Target, a bacterial HicB-like antitoxin domain-containing protein (possibly a single domain of it): MKFQVIFVFDSEYQGYVAEVPELPGCVSQGKTLDEAVENIKDAIKGYLYVQEKHGKPYQKKESQSFIGEVVI

Starting design, an 87-residue minibinder: MSAVVEIAVPLFLEYLEKIKKSDDPEKVVEDFREALKAKSEISPKMQTAGYNFAKSAARRISETGDGGLSVDMWRDLFVVFMEKAEQ

Predicted structure:
């Protein structure tokens, strides 16, 4: 099961804050990118557990999305 | 749930409701940060964690709505995040 993750370096925190666009409220943080990557994996597991607890088990949506950059 | 997280939860839920209703959710998040700082039981590390979660929540709610998450789901997600940050 794969999820897109957005990692943003936060200058006040001096570390990475990560979130999952497909999972509103799924957030993690870490002082290094490697920590933030490991922590978002755990956060996703926690999120899916919370969904199941509330009778809303995750159903994967059949869609594709891409992130890219363009030069102007 | 740790004692620190137990203190932070009701505070988060109060400000979450304000975020949903406010024309200026970023100010509400800053007010939440100040409320966390006023609690001597909450360390600077945990104050920052609560603030980071609230910033993400406020931005998400502003951009796409709350995703249909109940207050109880928001509470549980906050607890998961805060307990991880405390480790």

The site combined target strands carrying Asp10, Glu19, Val27 and Gln29, a loop through Pro24 and Gly25, and a helical face from Asp42 to His54. The binder's third helix lay mainly against the strands and loop, while its fourth reached the helical face. Every gain, loss or lack of effect described here, like every structure, was a computational estimate rather than a measurement.

## Trial 1: position 73

The binder received glutamate in place of Met73, which had rested against target Gln51 and His54. The change was predicted to be beneficial, and this design became the parent, the basis for further changes. Glu73 stayed against His54, hydrogen-bonded to Gln51 and formed a salt bridge with target Lys56. An acid probably suited this polar edge better than a hydrophobic chain.

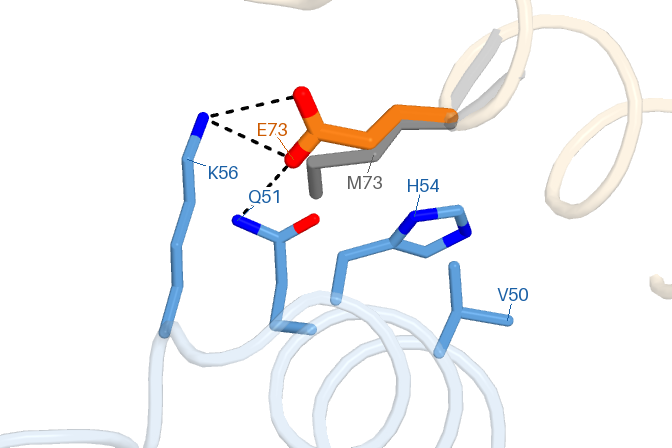
Glutamate (orange) in place of binder Met73 (gray), with target Val50, Gln51, His54 and Lys56 in blue. Dashes in these pictures mark polar contacts in a single prediction; the text follows the consensus of the predictions, so the two can differ.

## Trial 2: position 55

Arginine was tried in place of binder Lys55, which paired with target Asp10. The predicted effect was neutral, and the parent stayed. Arginine made the same salt bridge, suggesting that either base served.

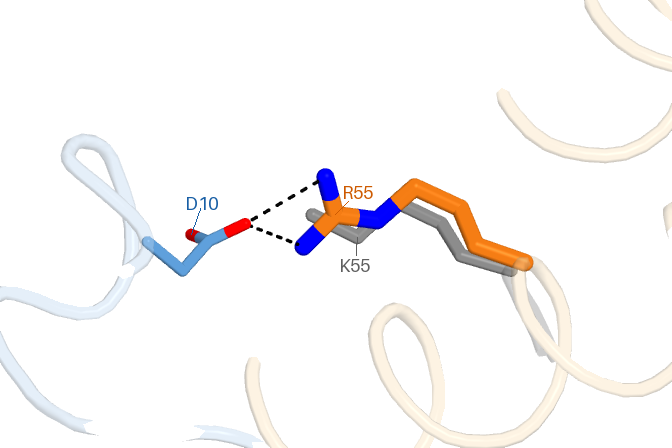
Arginine in place of binder Lys55, beside target Asp10.

## Trial 3: position 56

Aspartate went in place of binder Ser56, which hydrogen-bonded to target Glu19 and touched Val27. This was predicted to be strongly deleterious. Asp56 bonded to the backbone of target Gly25 but brought a negative charge close to Glu19. Repulsion between the acids probably outweighed the new bond.

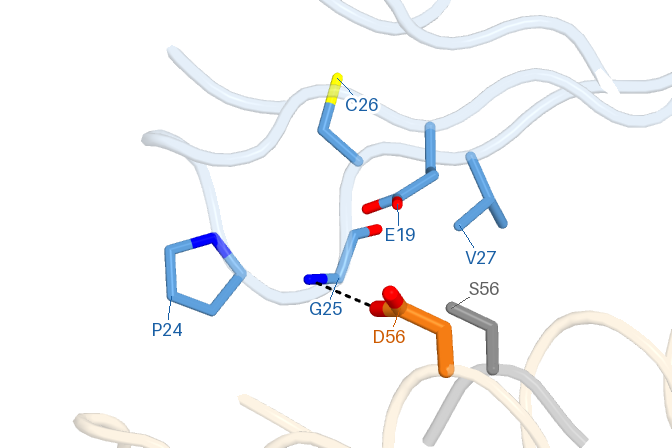
Aspartate in place of binder Ser56, near target Glu19, Gly25 and Val27.

## Trial 4: positions 53, 60, 72 and 81

The binder took tryptophan in place of Phe53, glycine in place of Arg60, threonine in place of Asp72 and valine in place of Phe81. On the target, both phenylalanines had touched Val27, the arginine had bonded to the backbone of Val20 and Pro21, and the aspartate had grazed His54.

Together, the changes were predicted to be strongly deleterious. Trp53 moved to target Gly25 and Thr72 met His54, but Gly60 lost the backbone bonds and Val81 no longer reached target Ser28 or Gln29. Those losses may have mattered, though none was isolated.

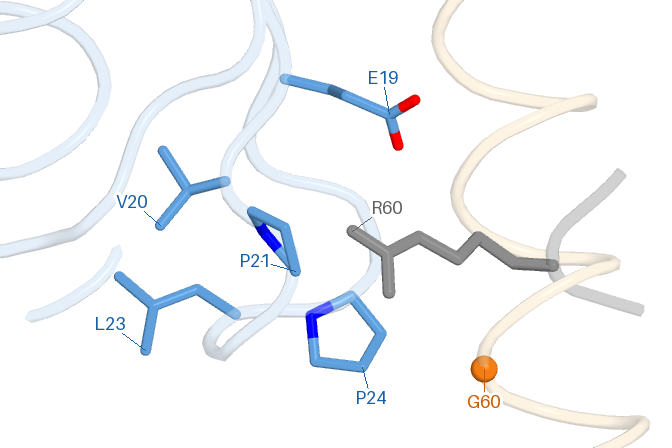
Glycine in place of binder Arg60, with target Val20, Pro21 and Pro24.

## Trial 5: position 73

Glutamine stood in place of binder Glu73, which contacted target Gln51, His54 and Lys56. A strongly deleterious effect was predicted. Gln73 kept the first two partners but lost Lys56. Since glutamine is nearly glutamate's shape, the charge appeared to be what counted.

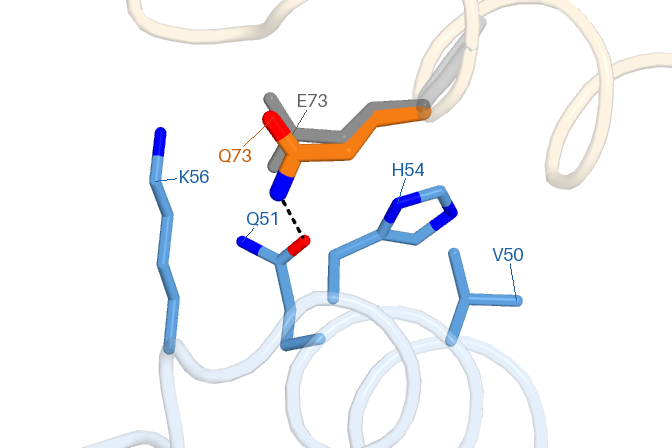
Glutamine in place of binder Glu73, near target Gln51, His54 and Lys56.

## Trial 6: positions 59, 69, 76 and 77

This trial put threonine in place of binder Arg59, asparagine in place of Leu69, proline in place of Asp76 and glycine in place of Leu77. Their target partners had included Glu19, Pro24, His54 and Tyr47, respectively.

The set was predicted to be strongly deleterious. The binder could not be placed reliably, so no new contacts could be read. Proline and glycine both tend to destabilize helices, and side by side they may have disrupted the fourth.

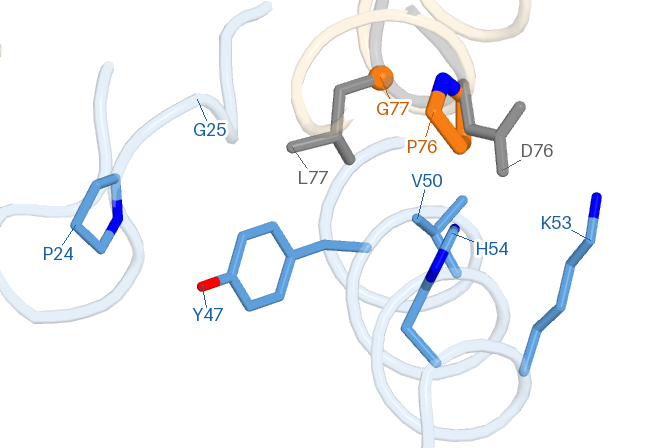
Proline in place of binder Asp76 and glycine in place of Leu77, overlaid on the parent's pose near target Tyr47, Val50, Lys53 and His54.

## Trial 7: position 84

Arginine was introduced in place of binder Lys84, which touched target Asn39 and formed a salt bridge with Asp42. The change was predicted to be strongly deleterious. Arg84 retained the bridge and added a bond to the Asp42 backbone, while leaving Asn39. These contacts did not explain so large a loss.

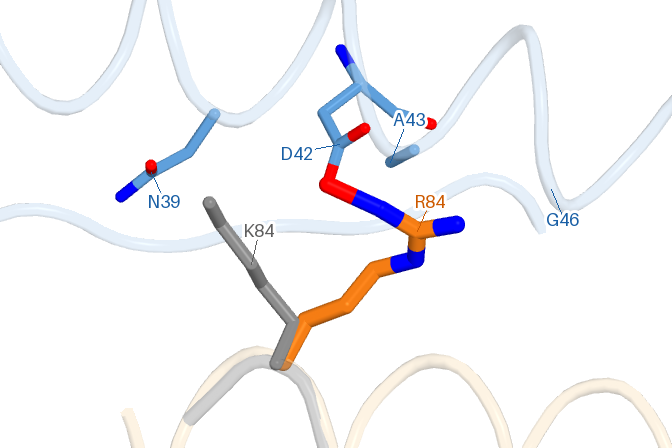
Arginine in place of binder Lys84, beside target Asn39 and Asp42.

## Trial 8: position 33

In the binder's second helix, lysine went in place of Arg33, the salt-bridge partner of target Glu12. This was predicted to be neutral and was not carried forward. Lys33 preserved the pairing, so the shape of the basic group seemed to matter little.

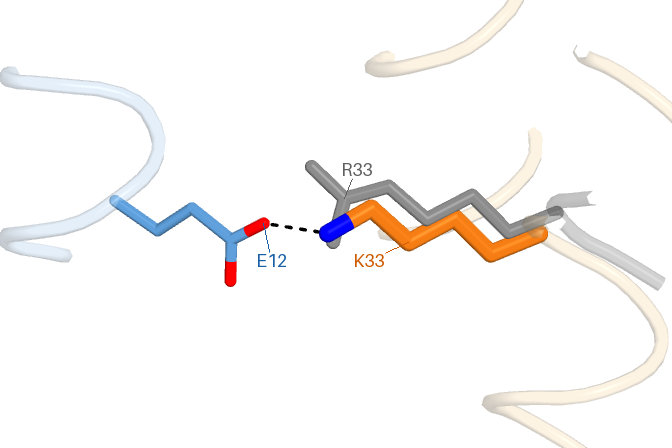
Lysine in place of binder Arg33, beside target Glu12.

## Trial 9: positions 10, 11, 52 and 80

The binder received serine in place of Pro10, isoleucine in place of Leu11, phenylalanine in place of Asn52 and tryptophan in place of Val80. The first two had no lasting target contact. Asn52 had hydrogen-bonded to target Gln29, and Val80 had only brushed target Gly46 and Val50.

The combination was predicted to be beneficial and became the parent. Phe52 spread across target Asp10, Tyr13, Val17 and Gln29, while Trp80 lay on target Asp42, Ala43 and Gly46, where the small alanine and glycine left room for a broad ring. The added packing probably outweighed losses such as the bridge from binder Lys55 to target Asp10, although this trial could not divide the credit.

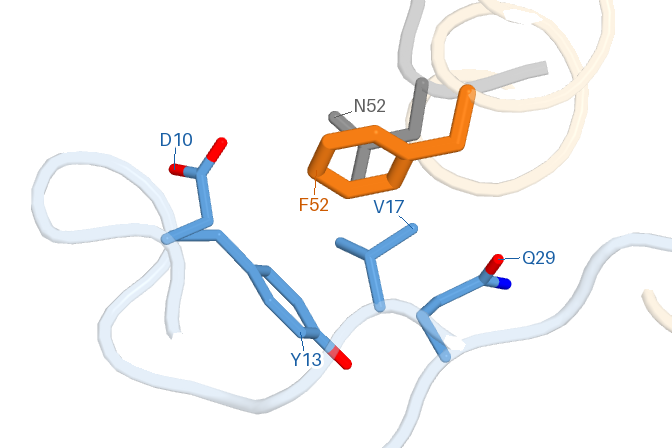
Phenylalanine in place of binder Asn52, with target Asp10, Tyr13, Val17 and Gln29.

## Trial 10: positions 52, 73, 77 and 81

The changes were leucine in place of binder Phe52, tryptophan in place of Glu73, tyrosine in place of Leu77 and threonine in place of Phe81. In that order, the old residues had met the target around Tyr13, Lys56, Tyr47 and Val27.

The predicted effect was deleterious. Trp73 and Tyr77 packed broadly on the target helix, but the Lys56 salt bridge disappeared, Leu52 covered less of the target and Thr81 held no lasting contact. The new bulk apparently did not repay those losses.

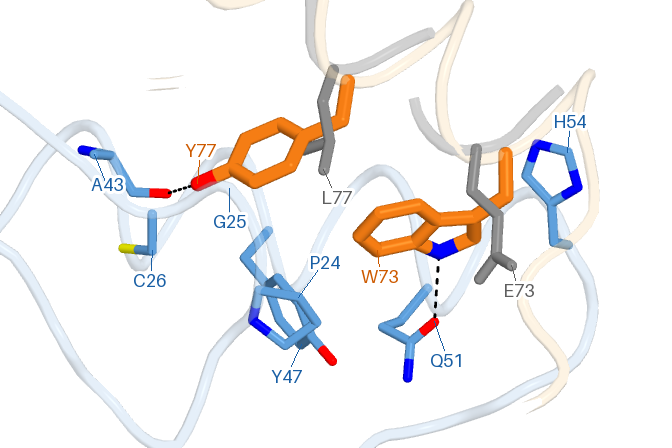
Tyrosine in place of binder Leu77 and tryptophan in place of Glu73, with target Gly25, Ala43, Tyr47, Gln51 and His54.

## Trial 11: position 56

Asparagine was tried in place of binder Ser56, which still contacted target Glu19 and Val27. The prediction was neutral, so serine remained. Asn56 kept both contacts and bonded to the backbone of target Gly25. Its amide can donate a hydrogen bond to Glu19, supporting the idea that aspartate's problem had been charge rather than size.

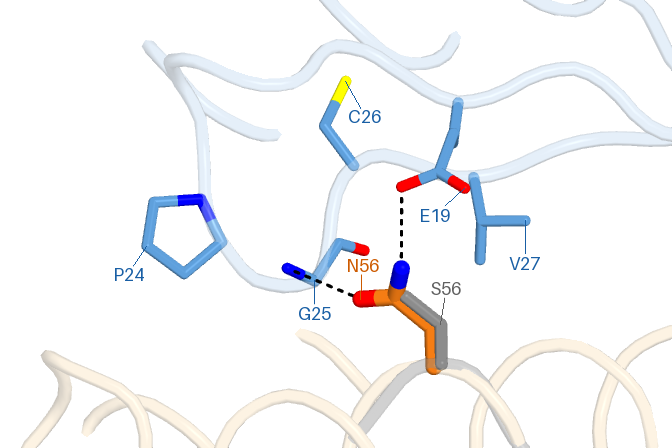
Asparagine in place of binder Ser56, near target Glu19, Gly25 and Val27.

## Trial 12: position 80

Arginine went in place of binder Trp80, which covered target Asp42, Ala43 and Gly46. This was predicted to be strongly deleterious. Arg80 gained a salt bridge and a backbone bond with Asp42, but neither it nor binder Phe81 packed against Ala43. A flexible charged chain seemed a poor substitute for a flat ring on this surface.

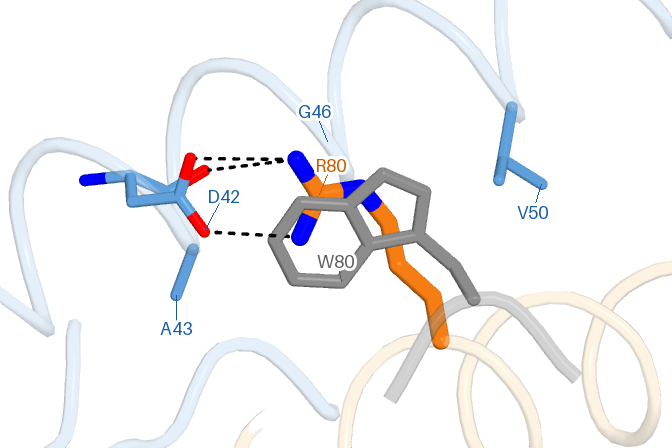
Arginine in place of binder Trp80, with target Asp42, Ala43 and Gly46.

## Trial 13: positions 33, 60, 69 and 73

The binder took leucine in place of Arg33, glutamate in place of Arg60, tyrosine in place of Leu69 and valine in place of Glu73. Their respective target partners had included Glu12, the backbone of Val20 and Pro21, Pro24, and Lys56.

A strongly deleterious effect was predicted. Tyr69 found hydrogen bonds to target Tyr47 and Gln51, but the Glu12 and Lys56 salt bridges vanished, as did the bonds to Val20 and Pro21. Removing several polar anchors at once was the likely cost.

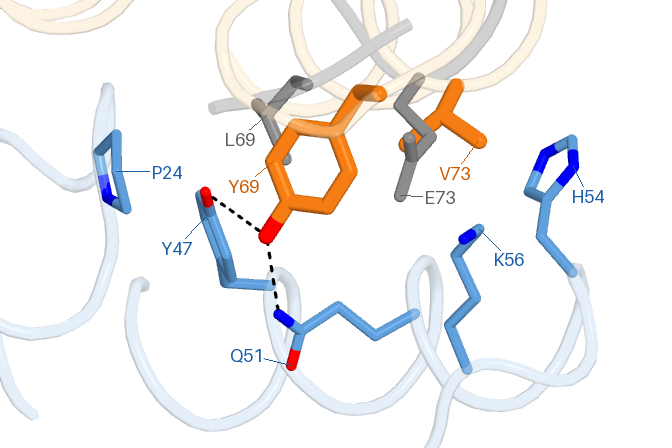
Valine in place of binder Glu73 and tyrosine in place of Leu69, with target Pro24, Tyr47, Gln51, His54 and Lys56.

## Trial 14: positions 52, 59, 72 and 80

This trial combined glutamine in place of both binder Phe52 and Arg59, leucine in place of Asp72 and arginine in place of Trp80. On the target, the rings had covered the patches around Tyr13 and Ala43, the arginine had paired with Glu19, and the aspartate had skimmed His54.

The set was predicted to be strongly deleterious. Gln52 only hydrogen-bonded to target Asp10, Gln59 lost contact, Leu72 remained peripheral and Arg80 again paired with target Asp42. Arg80 alone had been very costly, so the share of the other changes was unclear.

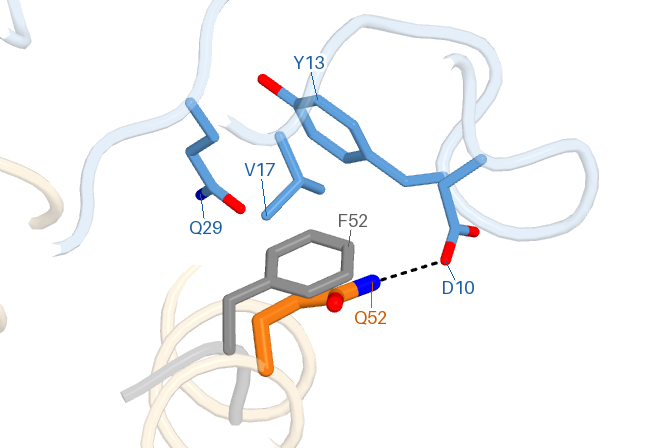
Glutamine in place of binder Phe52, with target Asp10, Tyr13, Val17 and Gln29.

## Trial 15: positions 60, 74, 80 and 81

Isoleucine went in place of binder Arg60, threonine in place of Trp74, lysine in place of Trp80 and leucine in place of Phe81. The first two had engaged the target loop from Val20 to Gly25, and the others had shared target Ala43.

These changes were predicted to be strongly deleterious. The binder shifted, with Ile60 on target Pro24, Lys80 on target Gly46 and Val50, Leu81 on target Val27 and Thr74 without a steady partner. Losing the rings and backbone bonds together probably unseated it.

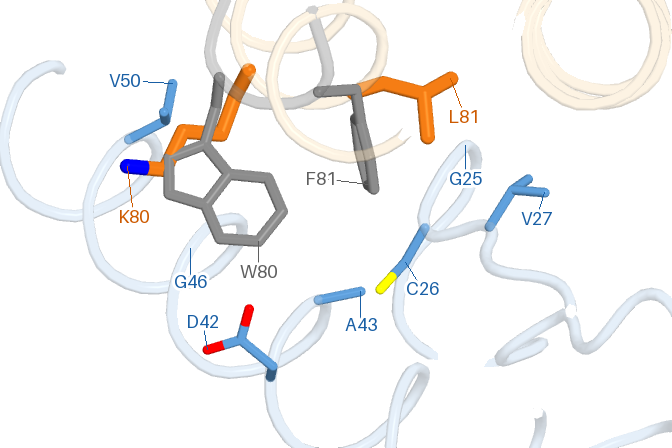
Lysine in place of binder Trp80 and leucine in place of Phe81, with target Val27, Ala43, Gly46 and Val50.

## Trial 16: position 84

Methionine stood in place of binder Lys84, which packed and paired with target Asp42. The predicted result was deleterious. Met84 kept the packing without the salt bridge, and binder Phe81 left target Val27. Lost charge may have contributed, but could not be the whole story, since arginine had kept the bridge and fared badly in an earlier parent.

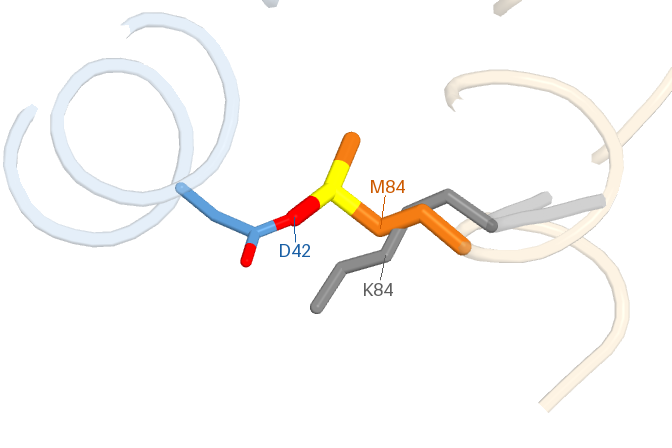
Methionine in place of binder Lys84, beside target Asp42.

## Trial 17: position 73

Methionine returned in place of binder Glu73, the partner of target Gln51, His54 and Lys56. The reversal was predicted to be deleterious. Met73 rested on target Val50, Gln51 and His54 with no hydrogen bond or salt bridge, again suggesting a preference for the acid.

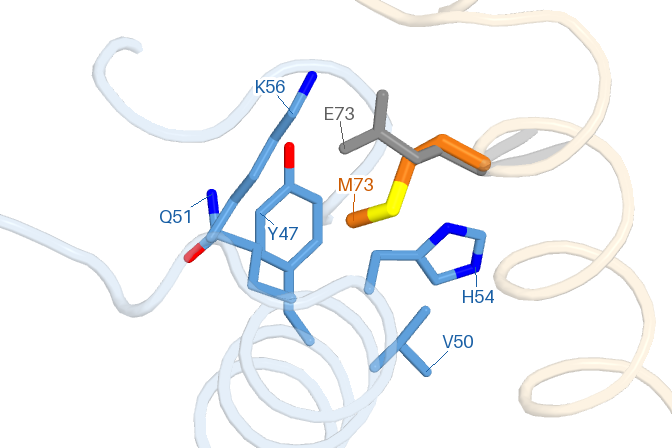
Methionine in place of binder Glu73, with target Val50, Gln51, His54 and Lys56.

## Trial 18: position 77

Lysine was tried in place of binder Leu77, which sat against target Tyr47 and Val50. It was predicted to be strongly deleterious. Lys77 kept both partners and bonded to the Tyr47 backbone, but binder Phe53 and Ser56 came off target Val27. Burying a charge in this hydrophobic center was probably costly and may have disturbed the surrounding fit.

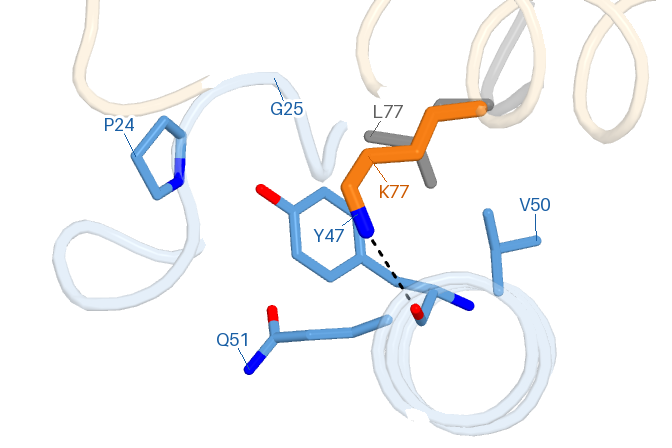
Lysine in place of binder Leu77, with target Gly25, Tyr47 and Val50.

## The resulting design and the target's preferences

The best design came from trial 9: MSAVVEIAVSIFLEYLEKIKKSDDPEKVVEDFREALKAKSEISPKMQTAGYFFAKSAARRISETGDGGLSVDEWRDLFVWFMEKAEQ

It carried Ser10, Ile11, Phe52, Glu73 and Trp80. Together these changes were predicted to be strongly beneficial relative to the start, and the interface was modelled with confidence.

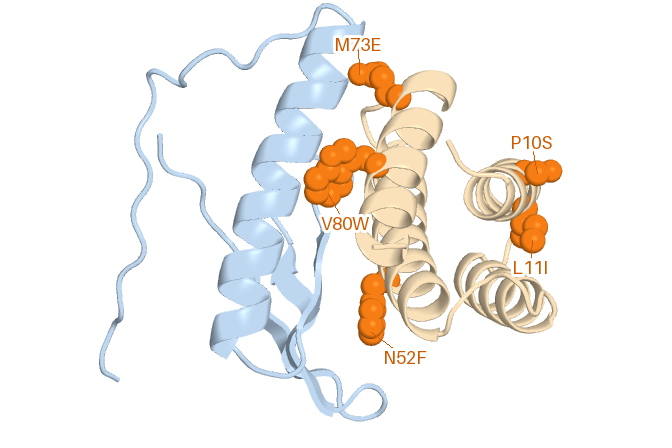
The whole final complex, with the target pale blue, the binder pale orange and side chains that differ from the start as orange spheres.

The predictions favored a hydrophobic, largely aromatic center. Binder Trp80 covered target Ala43 and Gly46, and binder Leu77 met target Tyr47 and Val50, each supported by a single-change trial. Binder Phe52 near target Tyr13, Phe53 and Phe81 on target Val27, and Trp74 on target Gly25 completed the surface, though these were changed only in groups.

Around that center, the predictions favored an acid at binder position 73 facing target Lys56, lysine specifically at 84 facing target Asp42, and a small uncharged hydrogen-bond donor at 56 beside target Glu19. Binder Arg59 and Arg60, reaching target Glu19 and the nearby loop backbone, seemed worth keeping on grouped evidence, while either lysine or arginine served at 33 and 55. The predictions disfavored an acid at 56, a positive charge at 77 or 80 and, less certainly, helix-breaking residues in the binder's fourth helix.